# Designing an antibody Fv against a Ralstonia mannitolilytica transcriptional regulator

The target, a Ralstonia mannitolilytica transcriptional regulator: MVDFMRRITSLLSIEQQCLMFGKQCFMLVSMSKVDPQALEAIREAVEKVGGPSSLARLLMITPQMVTQWISEDEKRRRPVAAIHCPSIESATGISRKRLRPADWQRLWPELQEREGAAA

The starting Fv, with each chain numbered sequentially (H: marks heavy residues, L: light, and no prefix the target): VH: QVQLQESGPGLVKPSQTLSLTCSFSGFSLDDSFFRAGWIRQPSGKGLEWLAHISWDDGKNYNPSLKSRLTISKDTSKNQVSLKITSVTAADTAVYFCARMGYASFYPKDWGQGTLVTVSS VL: DIQMTQSTSSLSASVGDRVTITCRASQDISNGVSWYQQKPGKAVKLLIYYASKLQSGVPSRFSGSGSGTDYTLTISSLQQEDFATYFCLQYSKKPLTFGQGTKLEIK

This is the structural model for those sequences.
Amino acid sequence: MVDFMRRITSLLSIEQQCLMFGKQCFMLVSMSKVDPQALEAIREAVEKVGGPSSLARLLMITPQMVTQWISEDEKRRRPVAAIHCPSIESATGISRKRLRPADWQRLWPELQEREGAAA
Amino acid sequence: QVQLQESGPGLVKPSQTLSLTCSFSGFSLDDSFFRAGWIRQPSGKGLEWLAHISWDDGKNYNPSLKSRLTISKDTSKNQVSLKITSVTAADTAVYFCARMGYASFYPKDWGQGTLVTVSS
Amino acid sequence: DIQMTQSTSSLSASVGDRVTITCRASQDISNGVSWYQQKPGKAVKLLIYYASKLQSGVPSRFSGSGSGTDYTLTISSLQQEDFATYFCLQYSKKPLTFGQGTKLEIK
Repeated sequence: MVDFMRRITSLLSIEQQCLMFGKQCFMLVSMSKVDPQALEAIREAVEKVGGPSSLARLLMITPQMVTQWISEDEKRRRPVAAIHCPSIESATGISRKRLRPADWQRLWPELQEREGAAA
Repeated sequence: QVQLQESGPGLVKPSQTLSLTCSFSGFSLDDSFFRAGWIRQPSGKGLEWLAHISWDDGKNYNPSLKSRLTISKDTSKNQVSLKITSVTAADTAVYFCARMGYASFYPKDWGQGTLVTVSS
Repeated sequence: DIQMTQSTSSLSASVGDRVTITCRASQDISNGVSWYQQKPGKAVKLLIYYASKLQSGVPSRFSGSGSGTDYTLTISSLQQEDFATYFCLQYSKKPLTFGQGTKLEIK
């Protein structure tokens, strides 16, 4: 039971996990809100390019998808899709690490090898 | 080039409703993801944010004034309007409209302002 | 509500001077600050957004810096047209709140 549930939860989004486990993920849903840093990052990116329609054109997606990323309504708000983060960084200079602060190490492990010690 | 022009009554009597209109040019409210809002500045005092409205009719009001404020839009006229009910001398100010950020709420483009005086 | 404090209400400077104007927030605003120039009879002009980003068309002598609760607008070499009142605004949390303004005067 526990091992099966652990394997299933690793394959599901936070919302899917909440639906599967009922009340137990009520705290998890609250903790899975879009990171405020990530929200500020995508909002800055949208402002730099001149609006949701402009960013949507650059990414070849719908403006409605972009408006979900910046939504004032937490229930409608969605995290920036990982597949678009490199293109957003390239177009705006906004780091994909800021867009995905919780999981960029897993998504782009090559970014972890960086800095030699300065001194 | 975005331009904003405030239009207001100039003089309003106490207890009446103050109505303001902001007209946009060089920018269409009908086919954009706009935000627009109102800021005021009483004589010799600081700026005070009043309200803003989004393209999807989302509205936000300064809580200290919320019971008296109504913001609205008319995209066919390219206008945003503000009403303030039950005005007093404390509502005497220069009123500015502004185009806000698409994703953040800082004013980007401002009108020149219109003076409204509340006096008997 | 987040209070924004510009402790200097008036500042005298000469053309060519480096001028700094500081704004302090009552709590962390995570770079959600913008800076404005106000002159009598003219539309208010956005200078800086996101603490340090220069608005298009604003001269490069203007810059912004800071983090957390403390933010600074700098004019690196003051020009005649820069004599005006300068305001900060926080937009990290509603309600939006402005600093009291700093009037920059010739002397």

All structures and binding effects here were computed, not measured.

## Trial 1: H:R35T, H:F105L and H:Y106V

These swaps weakened predicted binding, so the starting design remained the template. Originally, H:R35 formed a salt bridge with E72, H:F105 lay against the same glutamate, and H:Y106 grazed E47. The variant could not be placed reliably on the target, leaving the cause uncertain.

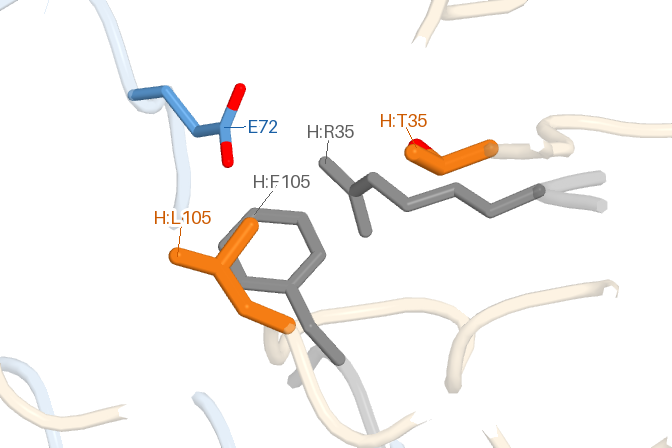
H:F105L and H:R35T near E72, with old side chains gray, new ones orange and target residues blue. Here and below, any dashes link polar atoms that lie close in one sampled model; the text goes by what most predictions agree on, which may be fewer bonds.

## Trial 2: H:F33Y and H:F105S

Predicted affinity increased, and this pair became the template. In CDR-H1, H:Y33 kept the phenylalanine's packing against P52, P63 and T67 while adding a hydrogen bond to Q64. In CDR-H3, H:S105 hydrogen-bonded to E72, plausibly suiting a carboxylate better than the nonpolar ring had. H:Y106 also gained a hydrogen bond to E47.

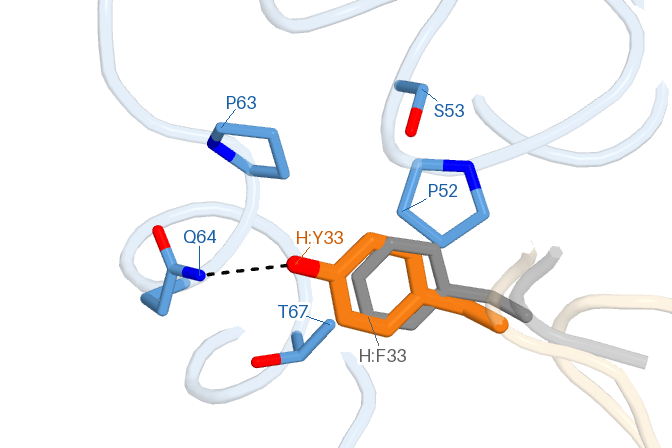
H:F33Y beside P52, P63, Q64 and T67.

## Trial 3: H:Y33N, H:Y106R and L:S30G

The modelled interface deteriorated, and the swaps were dropped. H:N33 reached G51 and the S53 backbone but gave up P63, Q64 and T67. H:R106 replaced tyrosine's packing and hydrogen bond at E47 with a salt bridge, while L:G30 lost a faint contact with E40. The new polar contacts may not have repaid the lost aromatic packing.

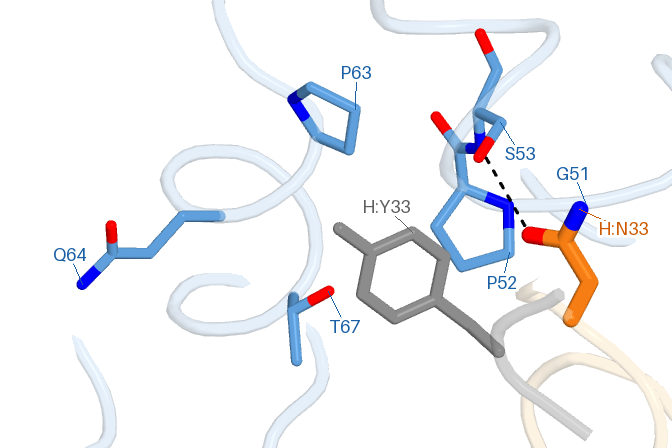
H:Y33N among G51, P52, S53, P63, Q64 and T67.

## Trial 4: H:R35V and H:Y102R

Predicted binding was far weaker, and the template stood. Valine could not maintain H:R35's salt bridge to E72. H:R102 preserved the backbone hydrogen bond to E47 but no longer lay against E47 or G50, and H:A103 lost I70. Either swap could have been responsible.

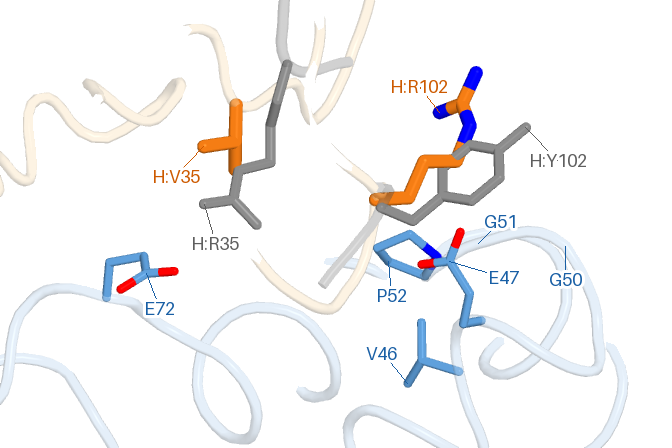
H:Y102R and H:R35V with E47, G50, G51, P52 and E72.

## Trial 5: H:Y33E, H:D56Q and H:N60Y

Predicted affinity was essentially unchanged, so the template was kept. H:E33 traded P63, Q64 and T67 for contact with G51 and hydrogen bonds to S53. H:Q56 surrendered aspartate's salt bridge with R76, while H:Y60 settled against E72. Gains and losses seem to have balanced.

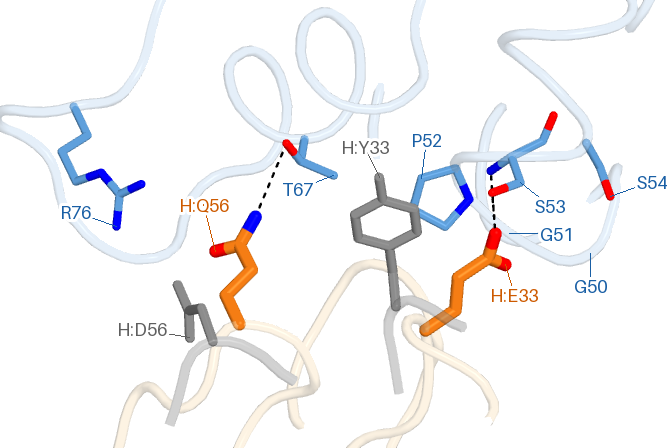
H:Y33E and H:D56Q with G51, P52, S53, T67 and R76.

## Trial 6: H:Y33N, H:W55T and H:K108N

This combination was predicted to weaken binding and was set aside. H:N33 retained only P52, H:T55 lost tryptophan's contact with T67, and H:N108 could not replace lysine's salt bridge to E47. Smaller, neutral side chains probably cost both surface coverage and charge pairing.

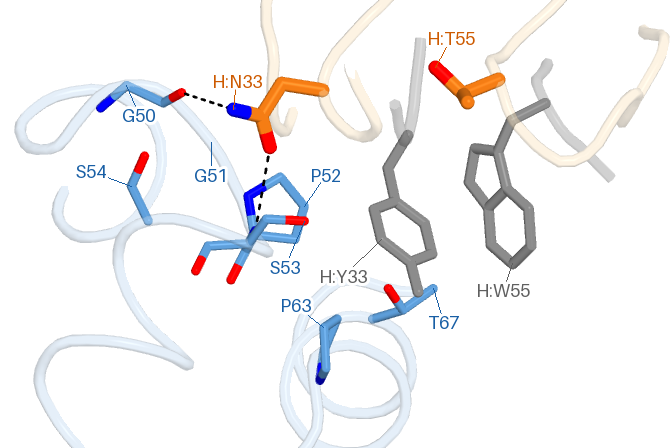
H:Y33N and H:W55T near P52, P63 and T67.

## Trial 7: H:Y102I and L:K53H

The modelled interface improved, and both swaps entered the template. H:I102 kept the backbone hydrogen bond to E47 and still covered G51 and P52, though it touched less than tyrosine had. In CDR-L2, L:H53 exchanged a salt bridge with E44 for a hydrogen bond, and H:H52 gained contact with E72. These contacts offer no clear explanation for the gain.

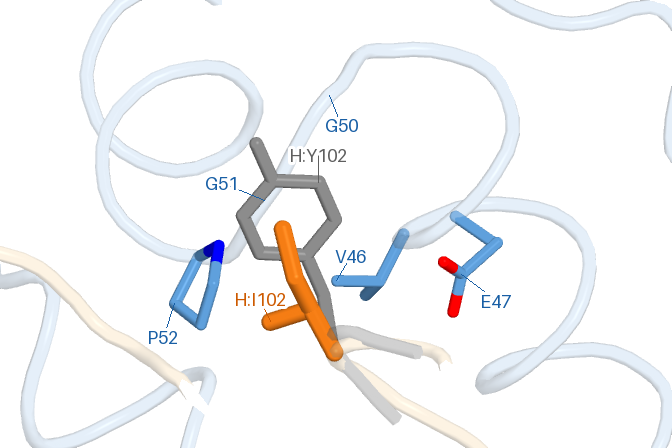
H:Y102I beside E47, G50, G51 and P52.

## Trial 8: H:S104Q and H:Y106R

Predicted affinity decreased sharply, and neither swap was kept. H:S104 had only brushed E40, R43 and E47, whereas H:Y106 had leaned on E47 and hydrogen-bonded to it. Longer side chains may have crowded this helix, but the variant's placement was too uncertain to tell.

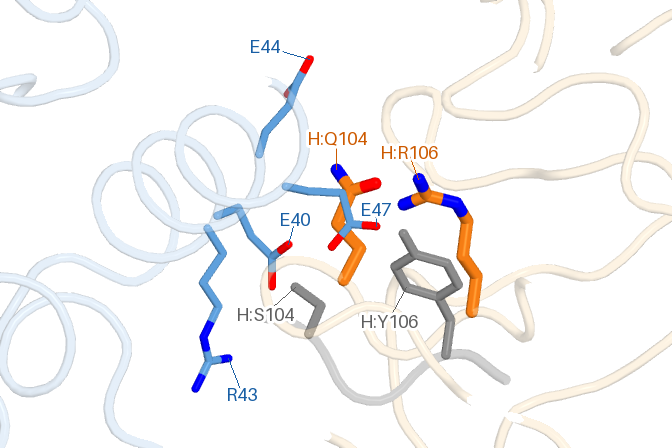
H:S104Q and H:Y106R near E40, R43, E44 and E47.

## Trial 9: H:A36V, H:S104Q and L:H53R

Predicted binding was much weaker, leaving the template unchanged. Neither alanine nor valine at H:36 made lasting target contact, H:Q104 only skimmed R43 and E47, and L:R53 lost histidine's hold on E44. E47 also lost its bonds to the H:I102 backbone and H:K108, suggesting that CDR-H3 had shifted.

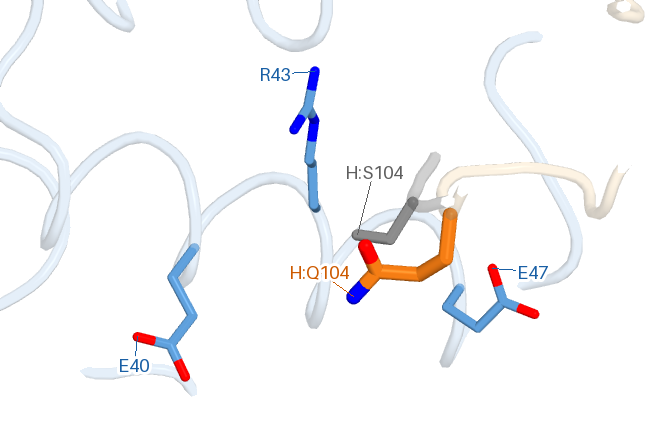
H:S104Q near E40, R43 and E47.

## Trial 10: H:A103S and L:Y49H

The modelled interface deteriorated badly, and the pair was discarded. H:A103 had nestled among R43, V46 and I70, with backbone hydrogen bonds to R43 and E47, while the framework residue L:Y49 lightly touched E47. A hydroxyl may fit poorly beside valine and isoleucine, though no dependable binding geometry emerged to check this.

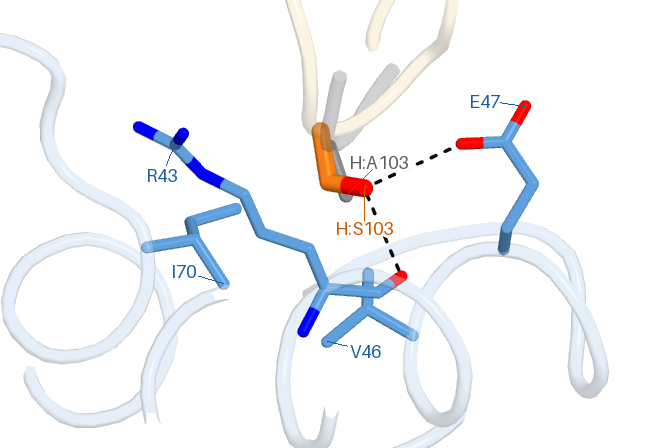
H:A103S among R43, V46, E47 and I70.

## Trial 11: H:R35K and H:S104Q

These swaps lowered predicted affinity and were not adopted. H:K35 kept the salt bridge to E72 but lost arginine's packing there. H:Q104 pressed against R43 and E47 and made a backbone hydrogen bond to E47, yet H:Y106 lost its own bond to that glutamate and H:I102 left G51. Glutamine may have gained contact at its neighbours' expense.

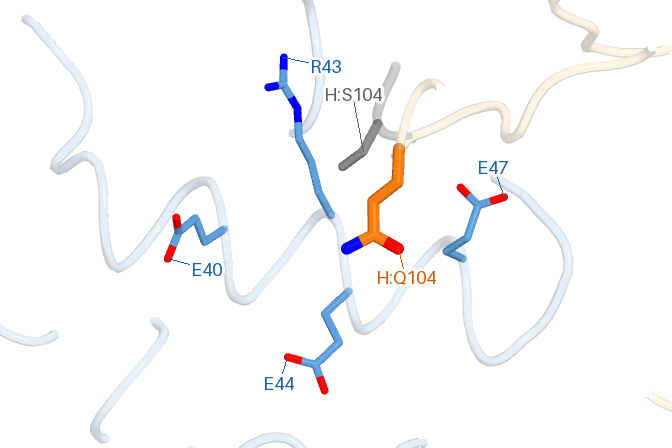
H:S104Q with E40, R43, E44 and E47.

## Trial 12: L:Y49H and L:H53R

Predicted binding weakened greatly, so the template stayed. L:H49 lost tyrosine's slight contact with E47. L:R53 formed a salt bridge with E44 but also approached the positively charged R98. Repulsion could have contributed, although L:Y49H had also featured in the large decline of trial 10.

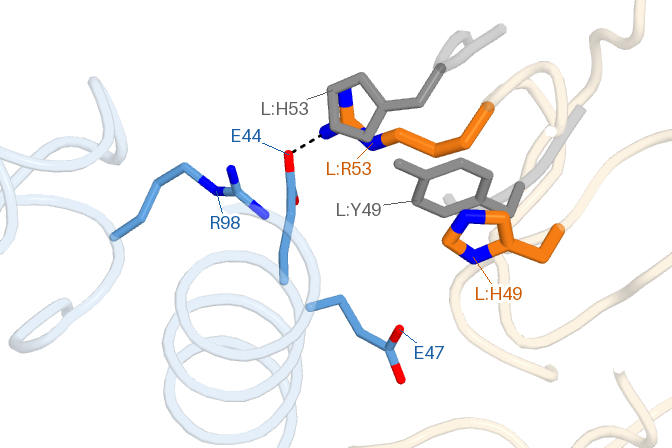
L:H53R and L:Y49H with E44, E47 and R98.

## Trial 13: H:I102Y, L:G32Y and L:H53R

Predicted affinity increased, making this the new template. The restored H:Y102 regained packing against E47 and G50 but left P52. In CDR-L1, where glycine had made no lasting contact, L:Y32 rested on E40 and hydrogen-bonded to E40 and R43. L:R53 formed salt bridges with E40 and E44.

The gain came despite H:R35 losing E72 and L:R53 still sitting near R98, so that repulsion alone is unlikely to explain trial 12. Broader light-chain contact probably helped, but no swap was tested alone.

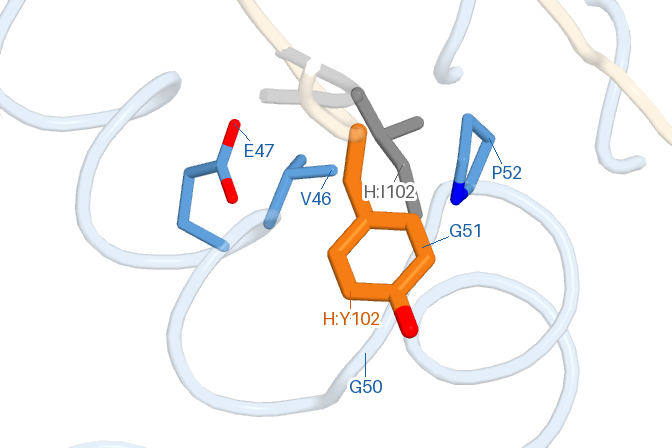
H:I102Y beside E47, G50, G51 and P52.

## Trial 14: H:G101L, H:A103L and H:S105K

Predicted binding was far weaker, and the swaps were rejected. H:G101 had sat at the edge of E47, H:A103 had fitted among R43, V46, E47 and I70, and H:S105 had hydrogen-bonded to E72. The added bulk may have kept CDR-H3 from seating, though the variant had no trustworthy placement.

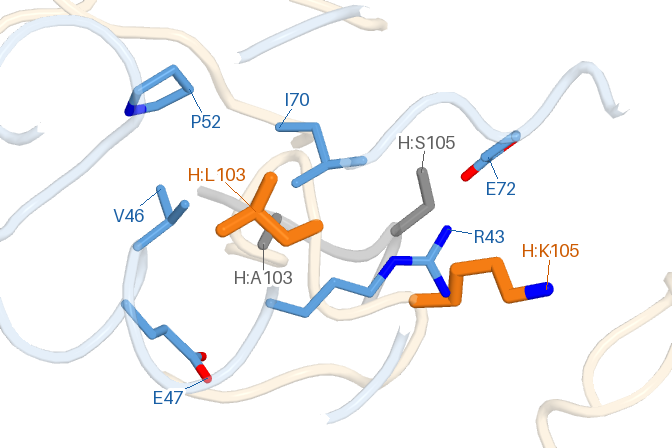
H:A103L and H:S105K with R43, V46, E47, I70 and E72.

## The final design

The best design overall came from trial 13: VH: QVQLQESGPGLVKPSQTLSLTCSFSGFSLDDSYFRAGWIRQPSGKGLEWLAHISWDDGKNYNPSLKSRLTISKDTSKNQVSLKITSVTAADTAVYFCARMGYASSYPKDWGQGTLVTVSS VL: DIQMTQSTSSLSASVGDRVTITCRASQDISNYVSWYQQKPGKAVKLLIYYASRLQSGVPSRFSGSGSGTDYTLTISSLQQEDFATYFCLQYSKKPLTFGQGTKLEIK

It differed from the start by H:F33Y, H:F105S, L:G32Y and L:K53R. Its predicted binding was far stronger, with moderate confidence in the modelled interface.

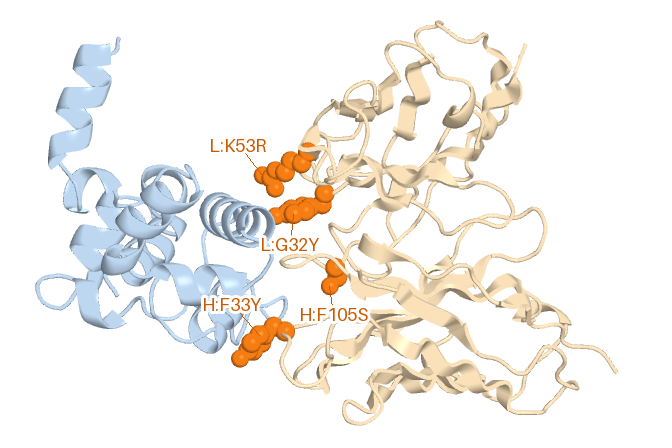
The final complex, with the target pale blue, the binder pale orange and side chains that differ from the start as orange spheres.

## What this target wants from a binder

The predictions favor a CDR-H3 that sits close to E47. That means a small H:A103 against V46 and I70, backbone hydrogen bonds from H:102 and H:103, and a tyrosine at H:106. Tyrosine or isoleucine can serve at H:102.

They also favor aromatic cover for P52, P63 and T67, led by H:Y33 with H:W55 on T67, although glutamate at H:33 was tolerated in one combination. The target's exposed glutamates suit hydrogen-bond donors and well-placed positive charges: H:S105 and L:K94 at E72, L:Y32 at E40, and L:R53 across E40 and E44. That arginine appeared in an improvement only alongside L:Y32 and H:Y102.

The predictions argue against replacing H:A103, H:Y106 or H:R35, and against H:S104Q, H:Y33N and L:Y49H. Each accompanied weaker predicted binding whenever it was tried, but always with other swaps, so individual blame remains uncertain.